Substitutions in a minibinder against putative replication factor A protein 3

The target was putative replication factor A protein 3 from fleas (Pulicidae), and the starting design was a helical minibinder of 85 residues.

Target sequence: MTVKKANGAYMRTCNGMVSLTGLVNNVDSSGRYLNIETTDKINVKVVLNEPLSEALHGWVEIVGQPMGKDTINCSQYVIIQAEKDAEEFDVKAYNYLVHLLNNAHDAFLFEP

Starting binder sequence: SESLRVLREMFKEMGAPSPEERVAALVRIVIKTMERVYGVKLSPSQIRKLEEERSESPRAALEAAISLFEEAAEEFRRRRRRRAR

Folding the sequences together gives this model.
Amino acid sequence: MTVKKANGAYMRTCNGMVSLTGLVNNVDSSGRYLNIETTDKINVKVVLNEPLSEALHGWVEIVGQPMGKDTINCSQYVIIQAEKDAEEFDVKAYNYLVHLLNNAHDAFLFEP
Amino acid sequence: SESLRVLREMFKEMGAPSPEERVAALVRIVIKTMERVYGVKLSPSQIRKLEEERSESPRAALEAAISLFEEAAEEFRRRRRRRAR
Repeated sequence: MTVKKANGAYMRTCNGMVSLTGLVNNVDSSGRYLNIETTDKINVKVVLNEPLSEALHGWVEIVGQPMGKDTINCSQYVIIQAEKDAEEFDVKAYNYLVHLLNNAHDAFLFEP
Repeated sequence: SESLRVLREMFKEMGAPSPEERVAALVRIVIKTMERVYGVKLSPSQIRKLEEERSESPRAALEAAISLFEEAAEEFRRRRRRRAR
């Protein structure tokens, strides 16, 4: 199974599993929904398989299936950068990478 | 498309680079992101191999860098997948 790297905008056009990176805003009171702000500043609701028993902070990678607009059904999440690593996650570079990965074979590489 | 417009703006920011300069910049972004996000640092010999490949085939070198990035991402997630203790 191929998992595409996405940002919020690309998630809306993907038809399969995606990898979405964002900064955790909060976990709802039930622990079943995680709200993140993507690297392109889109708020995405993450539907968790299991309720979180702990607070979740920092930058996370969500692997899951997009479910309509700005919602993703989470299969797996991983913490990329905990809050203690106060160094900035390079949001701009990551967004360029997403665009590159989705257009790696486009002619722009070899045209004036 | 919107993605191509964004990438072209990035290249304008770089001073309208040649195709060769574009590929070199993209490879550096991939390598840097792999290190920062997944903690995977390529060895000097791996970097040298990518640079040699870029001289011969810029497309192949970019594809190789992307493949390494995707492997790093999968390995990172695989290690975390066992977090159920």

The site centered on a helical stretch of the target bearing Tyr96, Leu97, His99, Leu100 and Leu101. It extended to target Asn103, Asp106, Phe108 and Phe110 near the C terminus, and to a patch comprising Lys5, Glu61 and Val78. All structures and binding outcomes here are predictions from modeled interfaces, not measurements. Each trial was made from, and compared with, the best design up to that point, called the reference.

Trial 1. The binder with R59W was predicted to be comparable to the reference. Arginine and tryptophan at this helix 4 position both lay against target Phe110. The large ring brought no evident advantage, despite new contacts from binder helix 2, and was not kept.

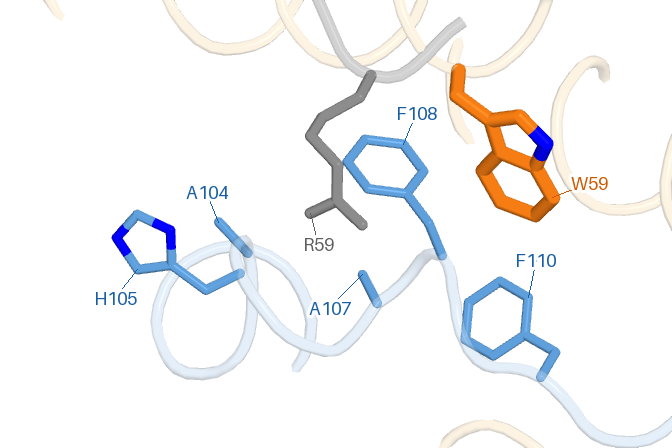
R59W near target Phe108 and Phe110, with the old side chain gray, the new one orange and target residues blue. Dashes in these pictures mark polar contacts in a single prediction; the text goes by what most predictions agree on, which may be fewer bonds.

Trial 2. With L4F, predicted binding stayed where it was. In binder helix 1, Leu4 had touched target Asn103, Asp106 and Phe108, whereas phenylalanine met only Phe108. The aromatic pairing may have offset the lost contacts. The reference was unchanged.

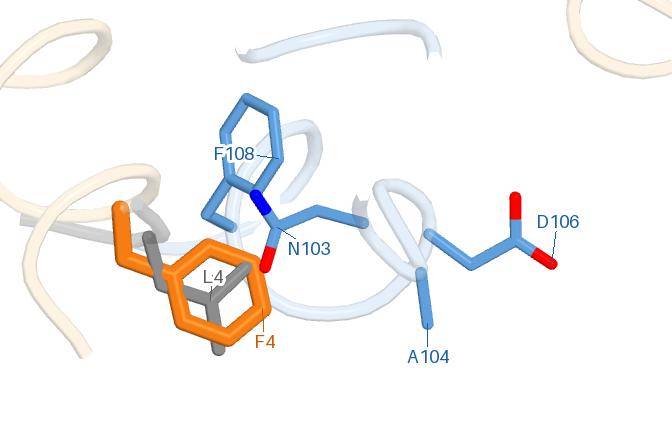
L4F beside target Asn103, Asp106 and Phe108.

Trial 3. The V6T complex was modeled as being about as tight as the reference. Binder Val6, in helix 1, had contacted target Tyr96 and His99, and the similarly shaped but more polar threonine retained His99 alone. The substitution appeared tolerated but was not adopted.

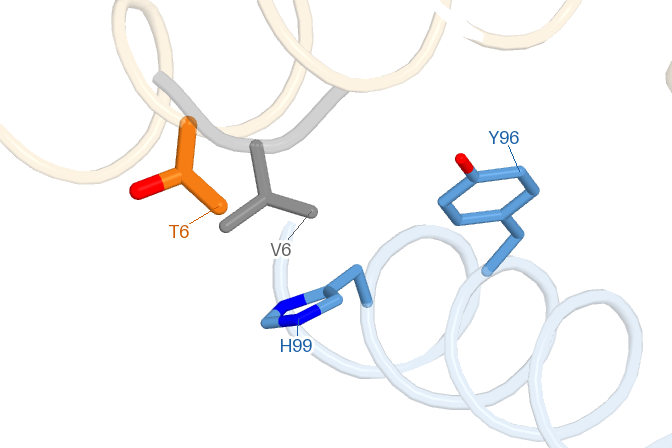
V6T beside target Tyr96 and His99.

Trial 4. For P58S, binding was expected to stay level with the reference. Proline in binder helix 4 had only grazed target Phe110. Serine made fuller contact, while binder Arg77 lost touch with target Val63. Proline was retained.

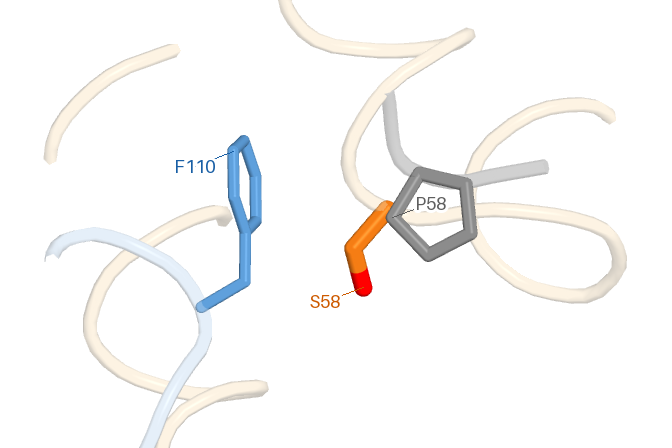
P58S beside target Phe110.

Trial 5. The binder with T33V and R82K was predicted to be stronger and became the reference. In binder helix 2, Thr33 had touched target Leu97, and valine reached Ala93 and Tyr94 as well. Exchanging a hydroxyl for a methyl group plausibly suited this nonpolar patch. Binder position 82, in helix 4, made no lasting target contact before or after, so T33V was the likelier contributor, although it was not tested alone.

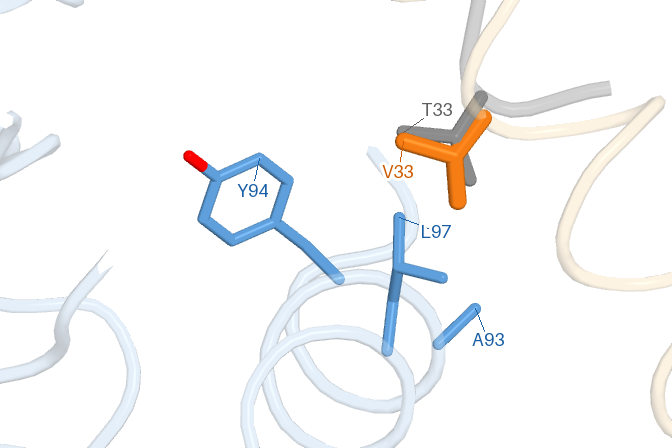
T33V among target Ala93, Tyr94 and Leu97.

Trial 6. With M10E, predicted binding got worse. Met10 in binder helix 1 had rested against target Tyr96. Glutamate kept that contact and added a hydrogen bond, but binder Glu13 lost its own hydrogen bond to the same tyrosine. The neighboring carboxylates may have competed, sacrificing a nonpolar side chain for no net gain. Methionine stayed.

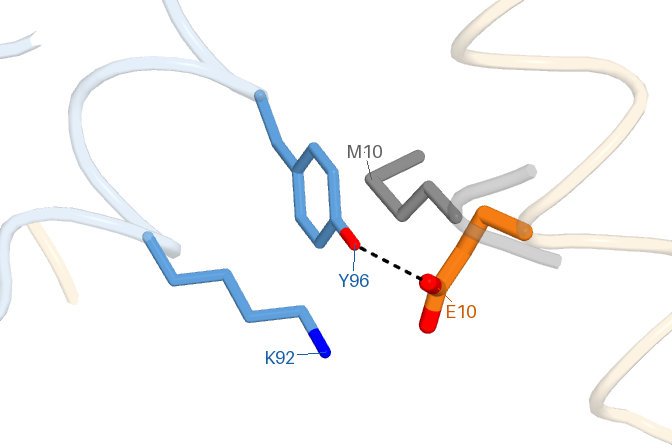
M10E near target Lys92 and Tyr96.

Trial 7. The V37P complex was computed to be far less tight than the reference, and the variant was discarded. Proline, like valine, contacted target Ile80 and Phe89, but contacts elsewhere disappeared, including that of binder Ile66 with target Leu100. Proline lacks the amide hydrogen used in helical hydrogen bonding and may have strained binder helix 2.

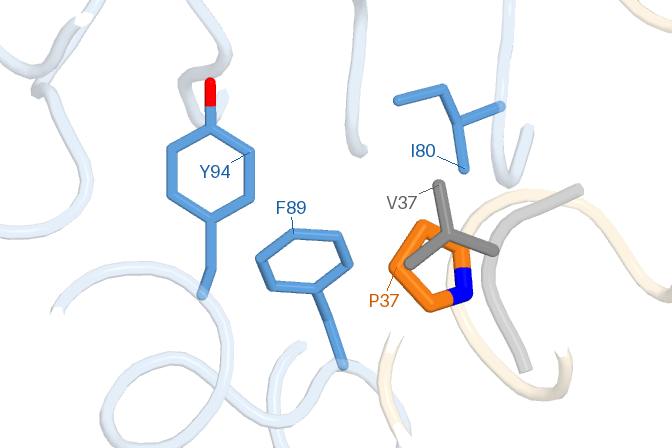
V37P near target Ile80, Phe89 and Tyr94.

Trial 8. For E13Q, binding was expected to remain about level, so the reference stood. Glu13 in binder helix 1 had formed a salt bridge with target Lys92 and a hydrogen bond with Tyr96, while glutamine scarcely reached either. These bonds apparently added little, as is common where water competes for polar groups.

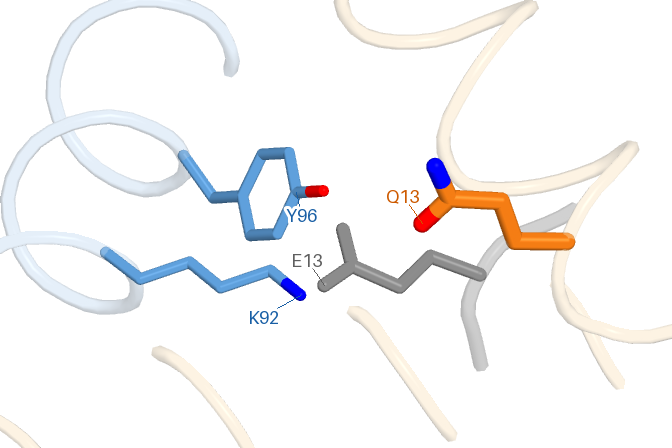
E13Q near target Lys92 and Tyr96.

Trial 9. The binder with L4R, R59E and A84L was predicted to be stronger, and all three were carried forward. Binder Arg4 turned leucine's simple contact with target Asp106 into a salt bridge while staying against Phe108. Binder Glu59 touched target Phe110 as arginine had. In the binder's terminal loop, Leu84 brushed target Tyr77 and Ile79, where alanine had made no steady contact. The new charge pair offered a plausible explanation, but the individual effects were not separated.

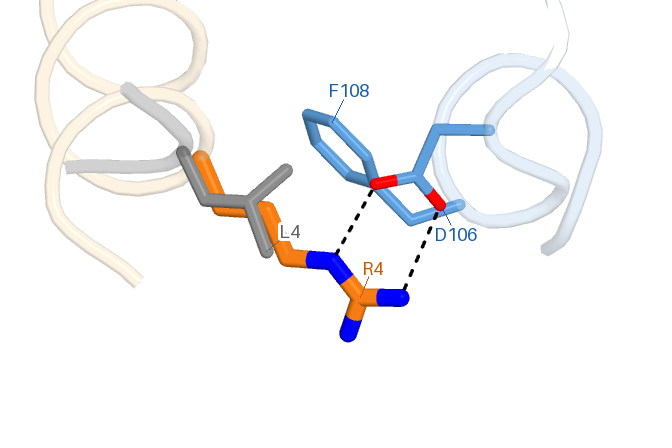
L4R beside target Asp106 and Phe108.

Trial 10. With P19L and R22K, both in helix 2, predicted binding declined, and neither was kept. Binder Pro19 had lain along target Phe110, Glu111 and Pro112, whereas leucine met Phe108. Binder Arg22 had hydrogen-bonded to the target backbone at Phe108, Leu109 and Glu111, but lysine found no stable partner. Together, the substitutions probably loosened the hold on the target's tail.

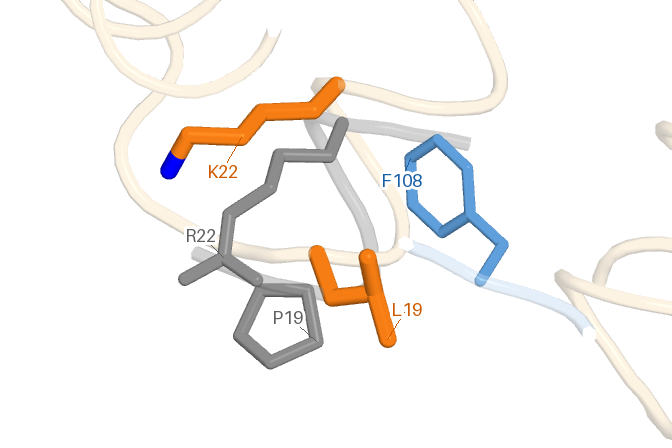
P19L and R22K near target Phe108, with the old binder superimposed on the new pose.

Trial 11. The M10I complex was modeled as less tight than the reference, which was retained. Isoleucine still touched target Tyr96, but binder Val6 lost its contact with that residue and binder Glu13 its hydrogen bond. Taken with M10E, this suggested that the position favored methionine's combination of flexibility and nonpolar character.

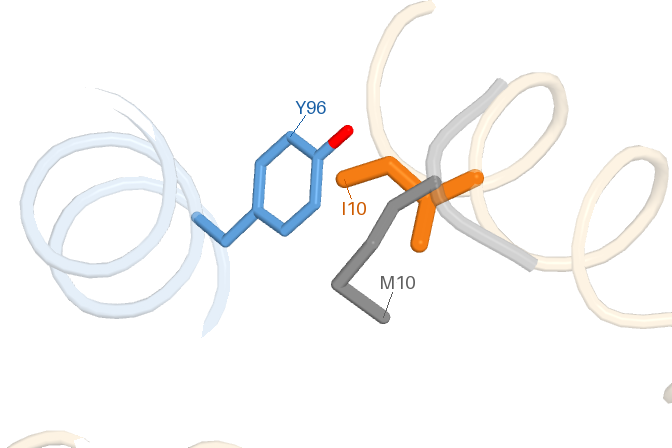
M10I beside target Tyr96.

Trial 12. For F76L with L84I, binding was expected to decrease, and the pair was dropped. In binder helix 4, Leu76 kept phenylalanine's contact with target Val78. Binder Ile84 skimmed target Tyr77 but no longer Ile79. Poorer coverage of this strand may have mattered, though neither substitution could be singled out, and binder helix 1 also lost contacts.

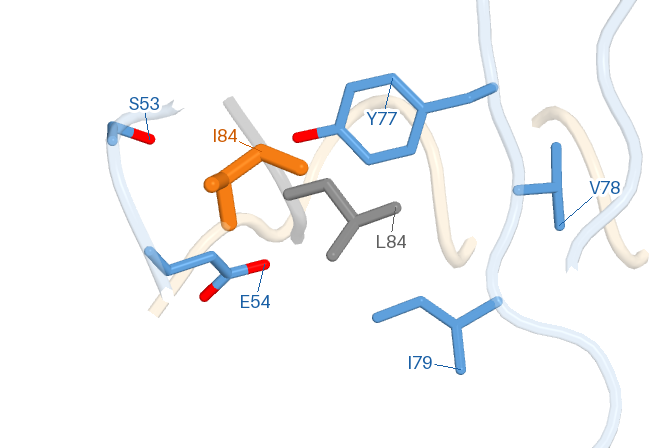
L84I near target Tyr77, Val78 and Ile79.

Trial 13. The binder with L7Y was predicted to be stronger and became the reference. In binder helix 1, Leu7 had contacted target His99 and Phe108. Tyrosine lay against His99, Asn103, Asp106 and Ala107 and hydrogen-bonded to the Asn103 backbone. A ring tipped with a hydroxyl seemed well suited to this partly polar surface. Binder Ser3 also gained a hydrogen bond to target Asp106, while the salt bridge from binder Arg4 disappeared.

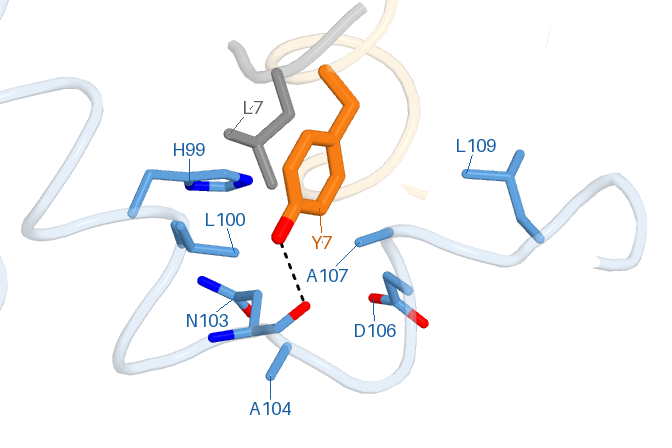
L7Y among target His99, Asn103, Asp106 and Ala107.

Trial 14. With P58T and R80Q, both in helix 4, predicted binding worsened, and the reference stood. Binder position 58 still only grazed target Phe108, and position 80 still met target Val78. Binder Leu84 lost its contact with target Tyr77, but otherwise the contacts did little to explain the result.

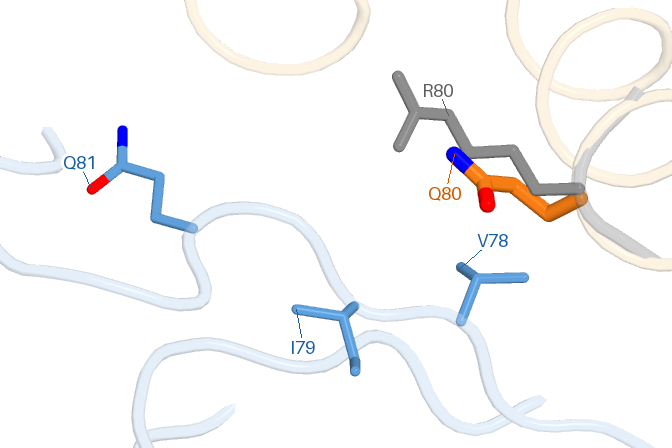
R80Q near target Val78, Ile79 and Gln81.

Trial 15. The complex carrying R36Y and R83L was computed to be less tight, so neither was adopted. In binder helix 2, Arg36 had hardly reached target Glu87 and Glu88, whereas tyrosine hydrogen-bonded to the Glu88 backbone and touched Phe89 and Asp90. Binder position 83, in helix 4, had no steady partner in either form. The added contacts did not explain the decline, although removing positive charge near an acidic loop might have contributed.

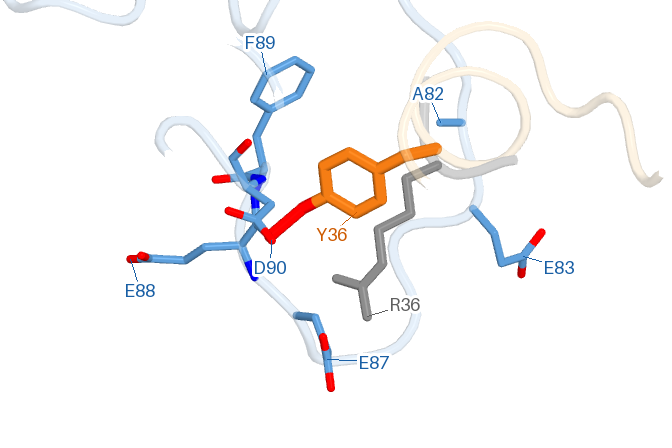
R36Y near target Glu87, Glu88, Phe89 and Asp90.

Trial 16. For V33L, E59M and R83H together, binding was expected to fall, and the set was rejected. Binder Leu33 retained target Ala93 and Leu97 but lost Tyr94, while binder Ile29 and Val30 parted from Leu97. Binder position 59 stayed against target Phe108, and position 83 remained unengaged. Leucine may have been too large for the space valine filled, though its effect was not isolated.

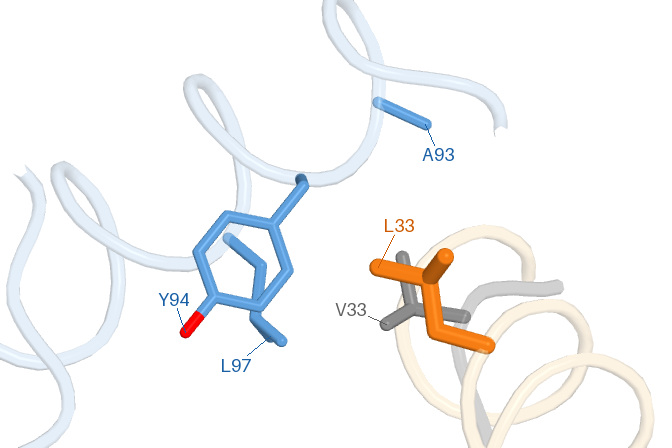
V33L among target Ala93, Tyr94 and Leu97.

Trial 17. The binder with S3N, L26V and I66M was predicted to be far weaker and was set aside. Ser3 in binder helix 1 had hydrogen-bonded to target His99, Asn103 and Asp106, but asparagine held only Asn103. The shorter Val26 in binder helix 2 still met target Leu100, and Met66 in binder helix 4 added target Leu97 to isoleucine's contact with Leu101. The binder shifted on the target, perhaps through both the reduced hydrogen bonding and the reshaped nonpolar face.

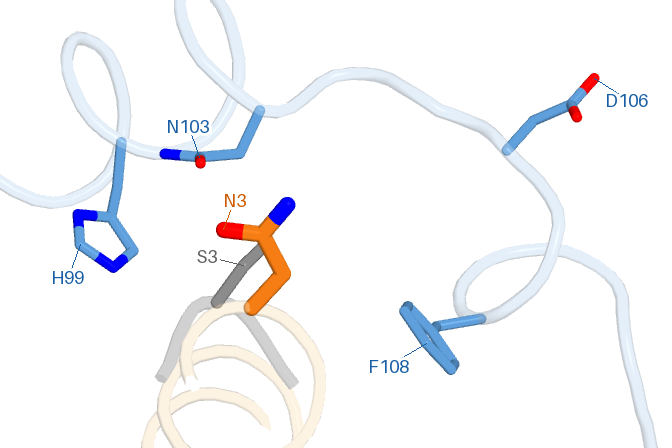
S3N near target His99, Asn103 and Asp106.

Trial 18. With F69D, predicted binding became far worse, and phenylalanine was retained. Phe69 in binder helix 4 had lain against target Lys5, Leu97 and Leu101. Aspartate formed a salt bridge with Lys5 and still touched Leu101, but lost Leu97, and the binder changed position. The charge pair probably could not repay the cost of replacing a large ring with a carboxylate beside leucines.

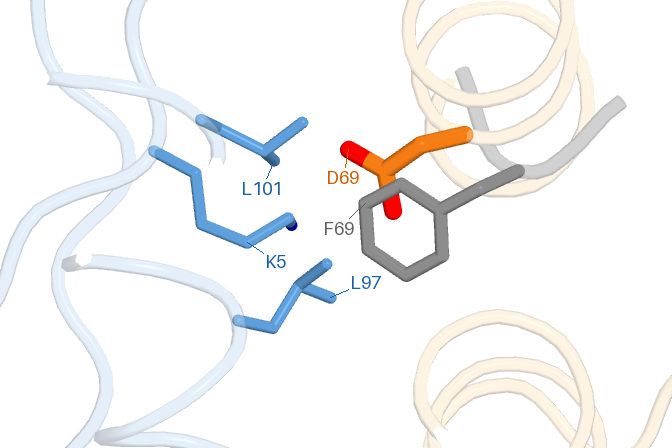
F69D among target Lys5, Leu97 and Leu101.

The best design was that of trial 13, which carried L4R, L7Y, T33V, R59E, R82K and A84L. It was predicted to bind far better than the starting design, and its interface was modeled with confidence.

Final binder sequence: SESRRVYREMFKEMGAPSPEERVAALVRIVIKVMERVYGVKLSPSQIRKLEEERSESPEAALEAAISLFEEAAEEFRRRRRKRLR

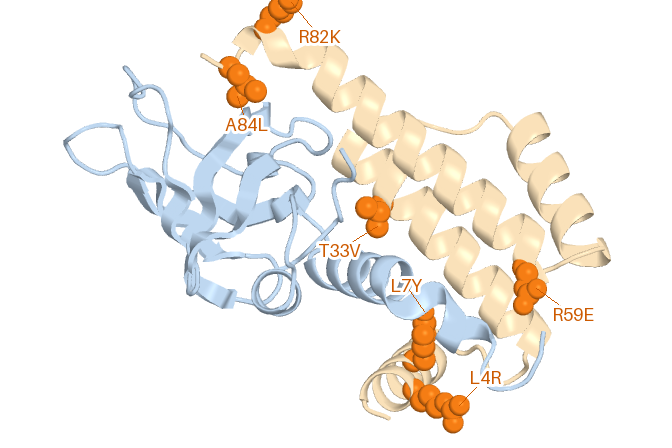
The final complex, with the target pale blue, the binder pale orange and side chains that differ from the start as orange spheres.

Overall, the predictions favored a nonpolar binder face over target Tyr96, Leu97, Leu100 and Leu101. It comprised a flexible methionine at position 10, a compact valine at 33 and a phenylalanine ring at 69, supported by Leu26, Leu62 and Ile66. Around target His99, Asn103 and Asp106, they favored hydrogen bonding from binder Tyr7 and probably Ser3. Combined substitutions gave less direct support to binder Pro19 and Arg22 near the target's tail, and to binder Phe76, Arg80 and Leu84 along its Val78 strand. The predictions disfavored proline at binder position 37, acidic residues at 10 and 69, isoleucine at 10 and possibly extra bulk at 33. A new hydrogen bond or salt bridge did not improve predicted binding when it replaced a well-fitted nonpolar side chain at the center of the site.